# Designing a minibinder against Elongin-B

Target, Elongin-B: IDVFLMIRRHKTTIFMDAKESSTVFELKRIVQGILKWPLVEQQLYKDDQLLDDRKTLGECGFTSQTAWPQAPATVGLGFKADESRDELTTCKS

Starting minibinder: QKYFYIVLEYDNDADEKIEKLIVAVLLVLHEYLRKNEYWGYIRVRKSNPSEVLKALLFHLRRLMSEEEIRELLRENVSDEEVVEEIMEEIREQ

Computed backbone of the complex, before any changes:
């Protein structure tokens, strides 16, 4: 069963569909491919709750009734709040 | 490819009305490309949501006639005001 998502961070929105049975980790891999951000740095949120990598989208509350085409569900995309300078120096590579 | 996605970059200050228009156009564009088995992605970068909407409509018009767009909108969007506003924007371009 497909769910429709808007993955949002600051000025960026990714519109896509995903399987209800796919995991948060799998969604992070897709985001990594699109935005080139490391998996370990990504934090995905539903509302203000951090999502567990091991749960399916359905287990997180993304269902065909709540993430349908006319009202896609919003997934927040955050960046870990640690202050690693290495992230800044690798942005160009 | 296994997936199709649309990436938007714009200032995240759209009011509710223009956001609804953008979502409706995203839905129609996604459904057209999925039904025709196209793969890949679309990336739109604009400074404001009105320009995003115009860019998405530009892509849509290259793929379908105005009549086809109207039919897909009516099939996938329940709000007739949203449908008519999108069609009006198409005619103005």
């Amino acid at each position: 069963i497909d769910v429709f998502l808007m993955i949002r961070r600051h000025k960026t929105t990714i519109f896509m569909d995903a399987k209800e049975s796919s995991t948060v980790f799998e969604l992070k891999r897709i985001v990594q491919g699109i935005l080139k951000w490391p998996l370990v740095e990504q934090q995905l949120y539903k509302d203000d709750q951090l999502l567990d990598d091991r749960k399916t989208l359905g287990e997180c509350g993304f269902t065909s009734q709540t993430a349908w085409p006319q009202a896609p569900a919003t997934v927040g995309l955050g960046f870990k709040a640690d202050e690693s300078r290495d992230e800044l120096t690798t942005c160009k590579s | 490819q296994k997936y199709f996605y649309i990436v938007l970059e714009y200032d995240n200050d759209a009011d509710e009305k223009i956001e609804k228009l953008i979502v409706a156009v995203l839905l129609v564009l996604h459904e057209y490309l999925r039904k025709n088995e196209y793969w890949g992605y679309i990336r739109v970068r604009k400074s404001n949501p009105s320009e995003v909407l115009k860019a998405l409509l530009f892509h849509l018009r290259r793929l379908m006639s105005e009549e086809e767009i109207r039919e897909l909108l009516r099939e996938n969007v329940s709000d007739e005001e949203v449908v008519e506003e999108i069609m009006e924007e198409i005619r103005e371009q």

All structures and binding effects here are computed rather than measured, so they may be mistaken.

## The first strand and its neighbours

L8I/E9A/R43N ranks about level with the starting design, which remains the baseline. On the binder's first strand, I8 keeps the backbone hydrogen bond to target T13 and adds packing against it, while position 9 only grazes the target either way. On the second strand, N43 gives up a faint contact with target I34. Elsewhere, some packing shifts and a salt bridge to target K11 disappears, so gains and losses may cancel.

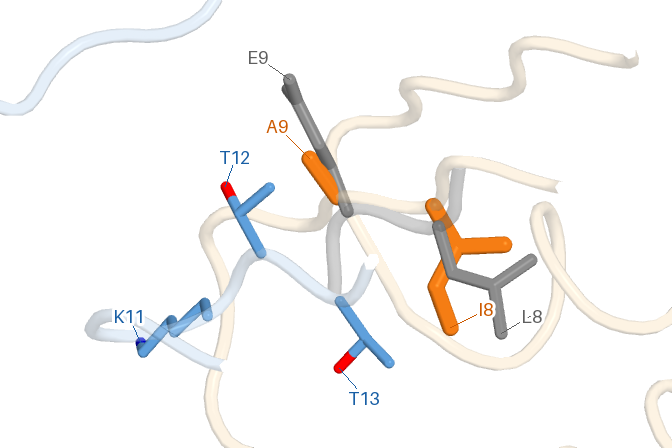
L8I and E9A beside target K11, T12 and T13, with old side chains gray, new ones orange and target residues blue. These views use one predicted model apiece and draw its polar contacts as dashes; the text counts only contacts that most of the models share.

I6M/E31F also leaves the ranking essentially unchanged and is not kept. Like isoleucine, binder M6 pairs with the backbone of target F15 and rests against that residue. On the first helix, F31 adds packing with target F4 and P69, but the extra hydrophobic contact brings no evident benefit.

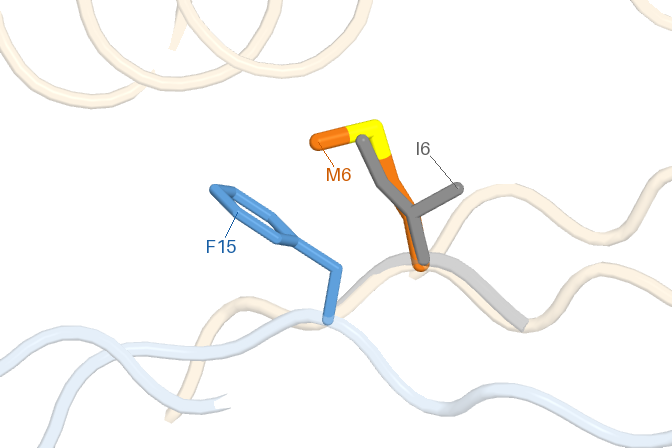
I6M next to target F15.

Y5L/L8Q/E9R is a far poorer predicted binder, with no reliable placement on the target. In the baseline, binder Y5 lies against target I34 and binder L8 pairs with target T13. Changing three first-strand side chains, including a charge reversal, may disturb that pairing.

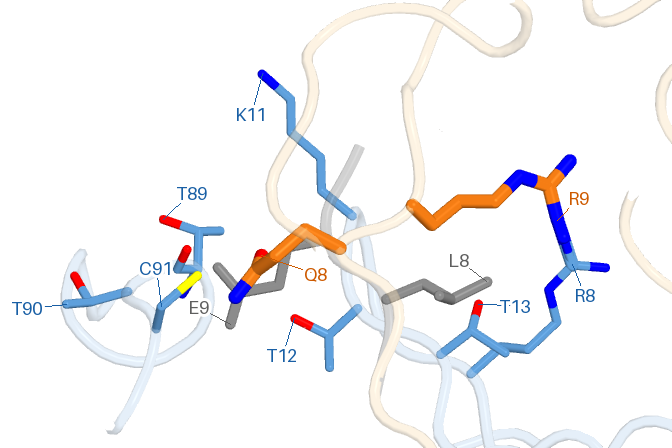
L8Q and E9R near target R8, K11, T12 and T13.

## The helix face and the strands beside it

L27A/Y41R ranks far better and becomes the baseline. On the first helix, A27 still touches target P69, as leucine does, and nearby binder H30 gains contact with target F4. Position 41, on the second strand, has no stable contact before or after. A smaller residue at 27 may let the helix settle more comfortably, though neither substitution is tested alone.

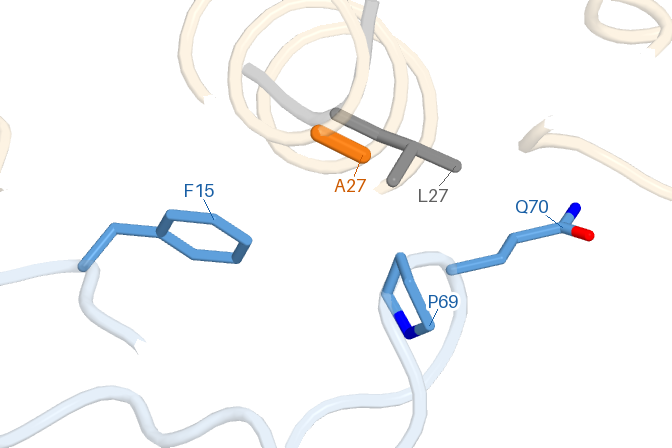
L27A among target F15, P69 and Q70.

With V23I/H30Y, the design ranks worse. Binder Y30 retains histidine's partners, target F4, F15 and D17, and adds target M16 and a hydrogen bond to the D17 backbone. However, binder positions 23 and 77 both lose contact with target Q70. Gains at one end of this helix face may come at a cost to the other.

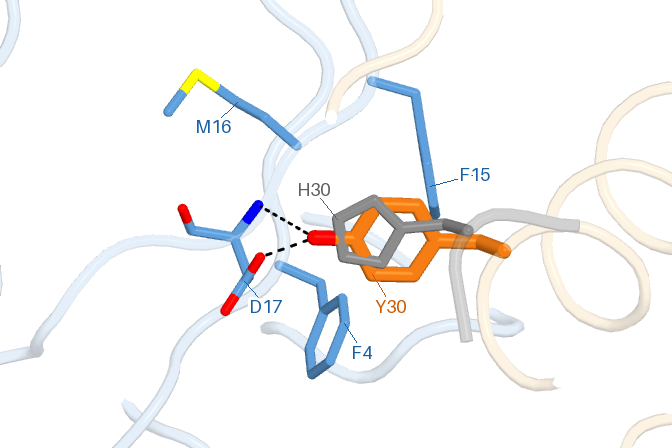
H30Y with target F4, F15, M16 and D17.

Y5I/E66V gives a poorer predicted binder. Binder I5 preserves the contact with target I34, and neighbouring strand residues gain packing, so the contacts do not explain the decline. Position 66, on the third helix, is off the interface; valine there could cost helix stability.

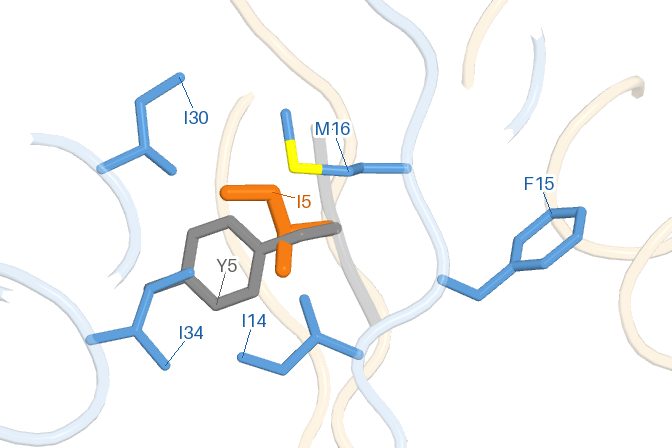
Y5I near target I14, M16, I30 and I34.

V7D/A27Y/H30K ranks far worse, and no dependable complex emerges. Aspartate puts a charge where binder V7 skims hydrophobic target I14 and I34. Tyrosine adds bulk where alanine meets target P69, and lysine removes a ring lying against target F4 and F15. Any of these could contribute.

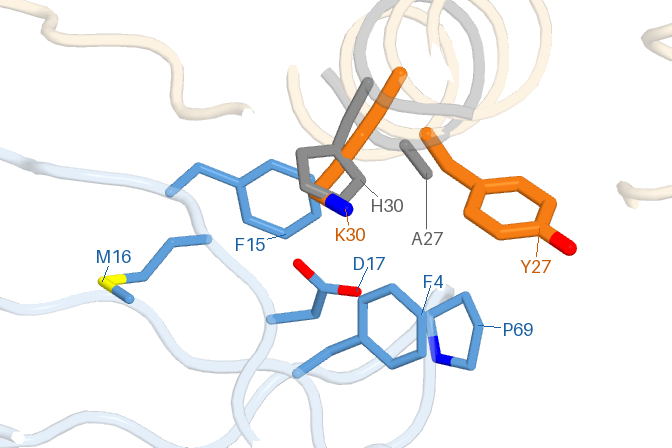
A27Y and H30K near target F4, F15, D17 and P69.

Y3R/N76S ranks below the baseline. Early in the first strand, R3 keeps tyrosine's contact with target I30 and adds a hydrogen bond to the backbone of target D17. On the third helix, S76 engages target Q70 more than asparagine does, while binder V77 lets go of it. These exchanges offer no clear cause.

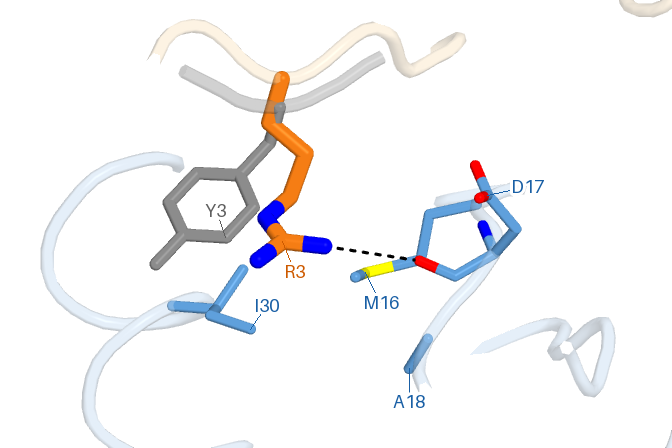
Y3R beside target M16, D17, A18 and I30.

Y5I/Y10M/L26V is a better predicted binder, and all three substitutions carry forward. Binder I5 still meets target I34, and V26 on the helix still meets target F15. Binder M10 loses tyrosine's hydrogen bond to target R8 but keeps its backbone pairing with target K11.

The strand gains packing with target I14 and M16 and a hydrogen bond from binder F4 to target D17, while the helix sheds contacts with target M6 and D17. A better-seated strand may outweigh those losses. Since Y5I also appears in a poorer design, its companions evidently matter.

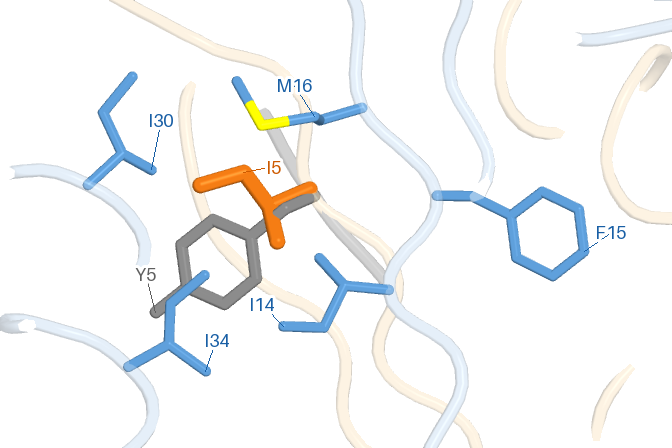
Y5I alongside target I14, F15, M16, I30 and I34.

V23I/E31Y ranks better again and takes over as the baseline. Binder I23 keeps valine's contacts with target F15, Q70 and P72, and the larger side chain also reaches target M6. Position 31 makes no consistent contact as either residue. Fuller packing at 23 is a plausible explanation, though not an isolated one; unlike in V23I/H30Y, isoleucine here adds a partner without losing target Q70.

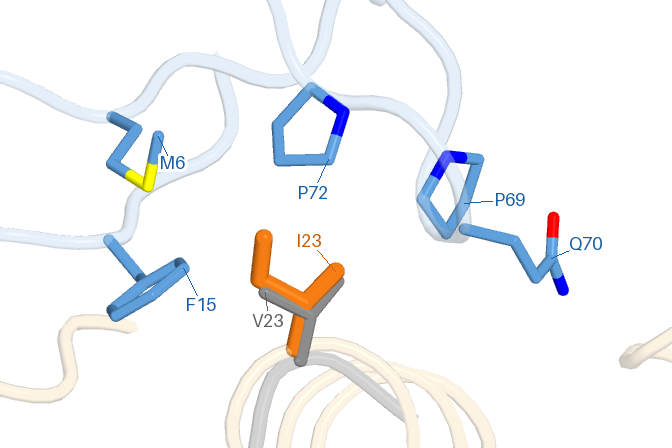
V23I among target M6, F15, P69, Q70 and P72.

## The charged contacts and their surroundings

E9A/E19D/R34F produces a far poorer predicted binder. Binder R34 forms salt bridges with target D2 and D17 while lying against target F4. Phenylalanine touches all three but cannot complement the acids, a likely cost. Binder D19 preserves the salt bridge to target R8, whereas A9 largely withdraws from target T12. The helix also loses some packing with target F15, P69 and Q70.

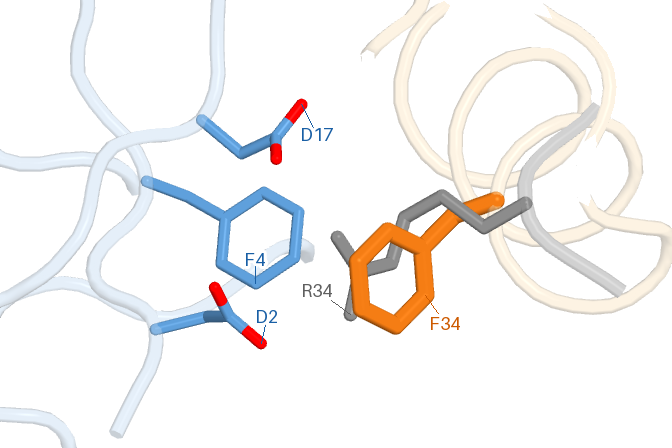
R34F facing target D2, F4 and D17.

I6V/R34K ranks worse. Binder V6 maintains the backbone pairing with target F15, and K34 maintains the salt bridges. What disappears is position 34's packing against target F4, along with binder F4's hydrogen bond to target D17. Charge alone may be insufficient: arginine's flat guanidinium group offers an aromatic ring a surface that lysine lacks.

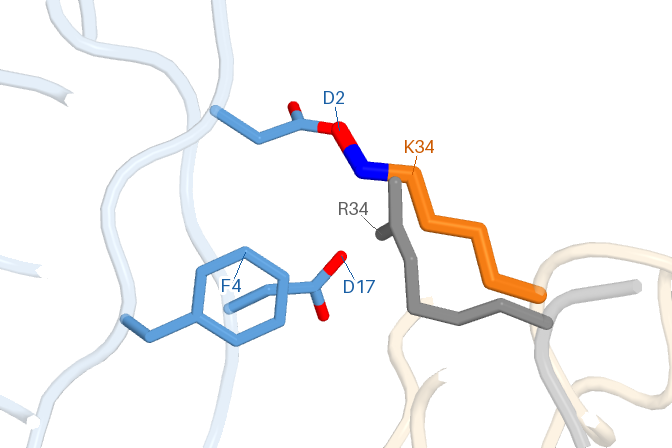
R34K with target D2, F4 and D17.

V25A/E88R makes no appreciable difference to the ranking, so the baseline stays. These positions, on the first and fourth helices, have no lasting contact with the target before or after, which fits the neutral result.

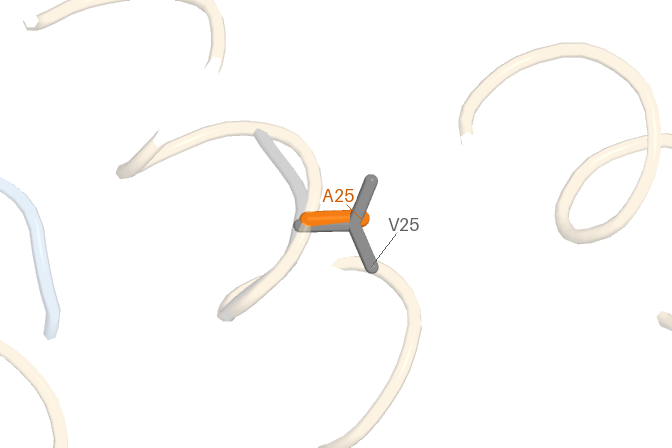
V25A, with no target residue near enough to draw.

## The edges of the interface

F4E/E9Q/R41S ranks far below the baseline. Binder E4 loses the backbone hydrogen bond to target D17 and brings a negative charge near that acid, possibly causing repulsion. Binder R41 touches target I34 in this baseline, and the short serine does not. Binder Q9 adds a hydrogen bond to target T12 on top of the existing packing, which does not rescue the combination.

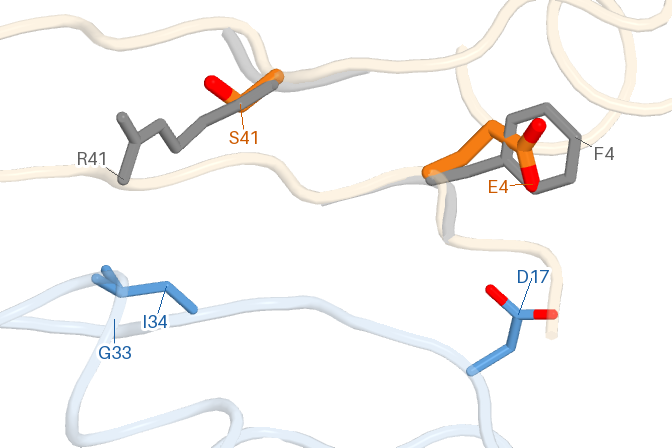
F4E and R41S with target D17, G33 and I34.

A poorer predicted binder results from I6L/E19D/H30K. Binder L6 keeps its pairing with target F15 and adds packing, and D19 still bridges to target R8. Binder K30 trades histidine's contacts with target F15 and M16 for target F4, P69 and a salt bridge to D17. Meanwhile, binder Y3 leaves target M16 and I30, and binder I23 leaves target Q70. The new charge pair may not repay the lost packing.

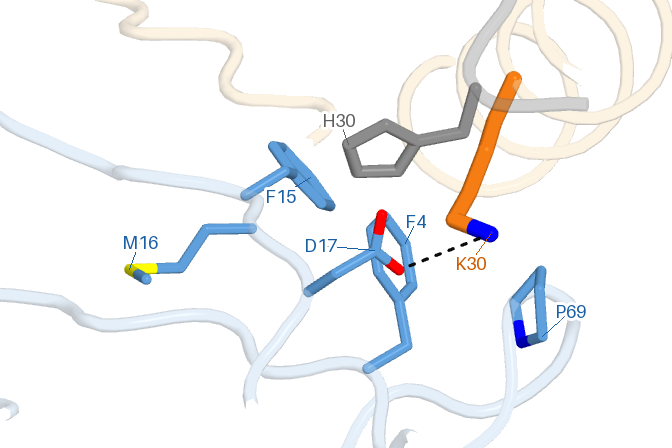
H30K among target F4, F15, M16, D17 and P69.

D11P/R34K/R43E ranks worse. Loop position 11 only brushes target K11 as either residue. Binder K34 again keeps the salt bridges but loses target F4, and E43 cannot donate arginine's hydrogen bond to the backbone of target I34. Binder F4, I23 and H30 also lose contacts. This fits a preference for arginine at 34 without proving it.

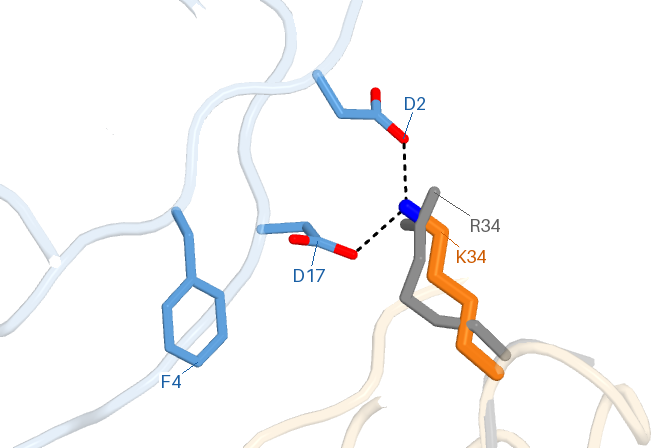
R34K beside target D2, F4 and D17.

## What Elongin-B wants from a binder

The best design carries Y5I/Y10M/V23I/L26V/L27A/E31Y/Y41R. It ranks far better than the start, and its interface is predicted with confidence.

Final sequence: QKYFIIVLEMDNDADEKIEKLIIAVVAVLHYYLRKNEYWGRIRVRKSNPSEVLKALLFHLRRLMSEEEIRELLRENVSDEEVVEEIMEEIREQ

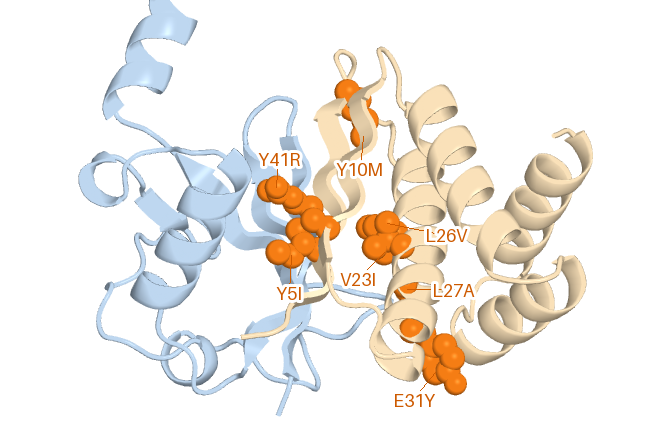
The final complex, with the target pale blue, the binder pale orange and side chains that differ from the start as orange spheres.

The predictions favor a strand whose positions 6, 8 and 10 pair through their backbones with target F15, T13 and K11. Hydrophobic side chains support it: binder Y3 against target M16 and I30, binder I5 against target I34, and binder V7 against target I14. Second-strand arginines 41 and 43 also engage target I34.

On the helix, they favor an aliphatic residue at 23 among target M6, F15, Q70 and P72, a modest hydrophobe at 26, a small residue at 27 beside target P69, and histidine at 30. Complementary charges flank this patch, with an acid at 19 facing target R8 and arginine at 34 spanning target D2, F4 and D17.

They disfavor designs with acids at binder positions 4, 7 or 43, a bulky aromatic at 27, tyrosine or lysine at 30, or lysine or phenylalanine at 34. Because every design changes several residues together, each of these preferences is an inference.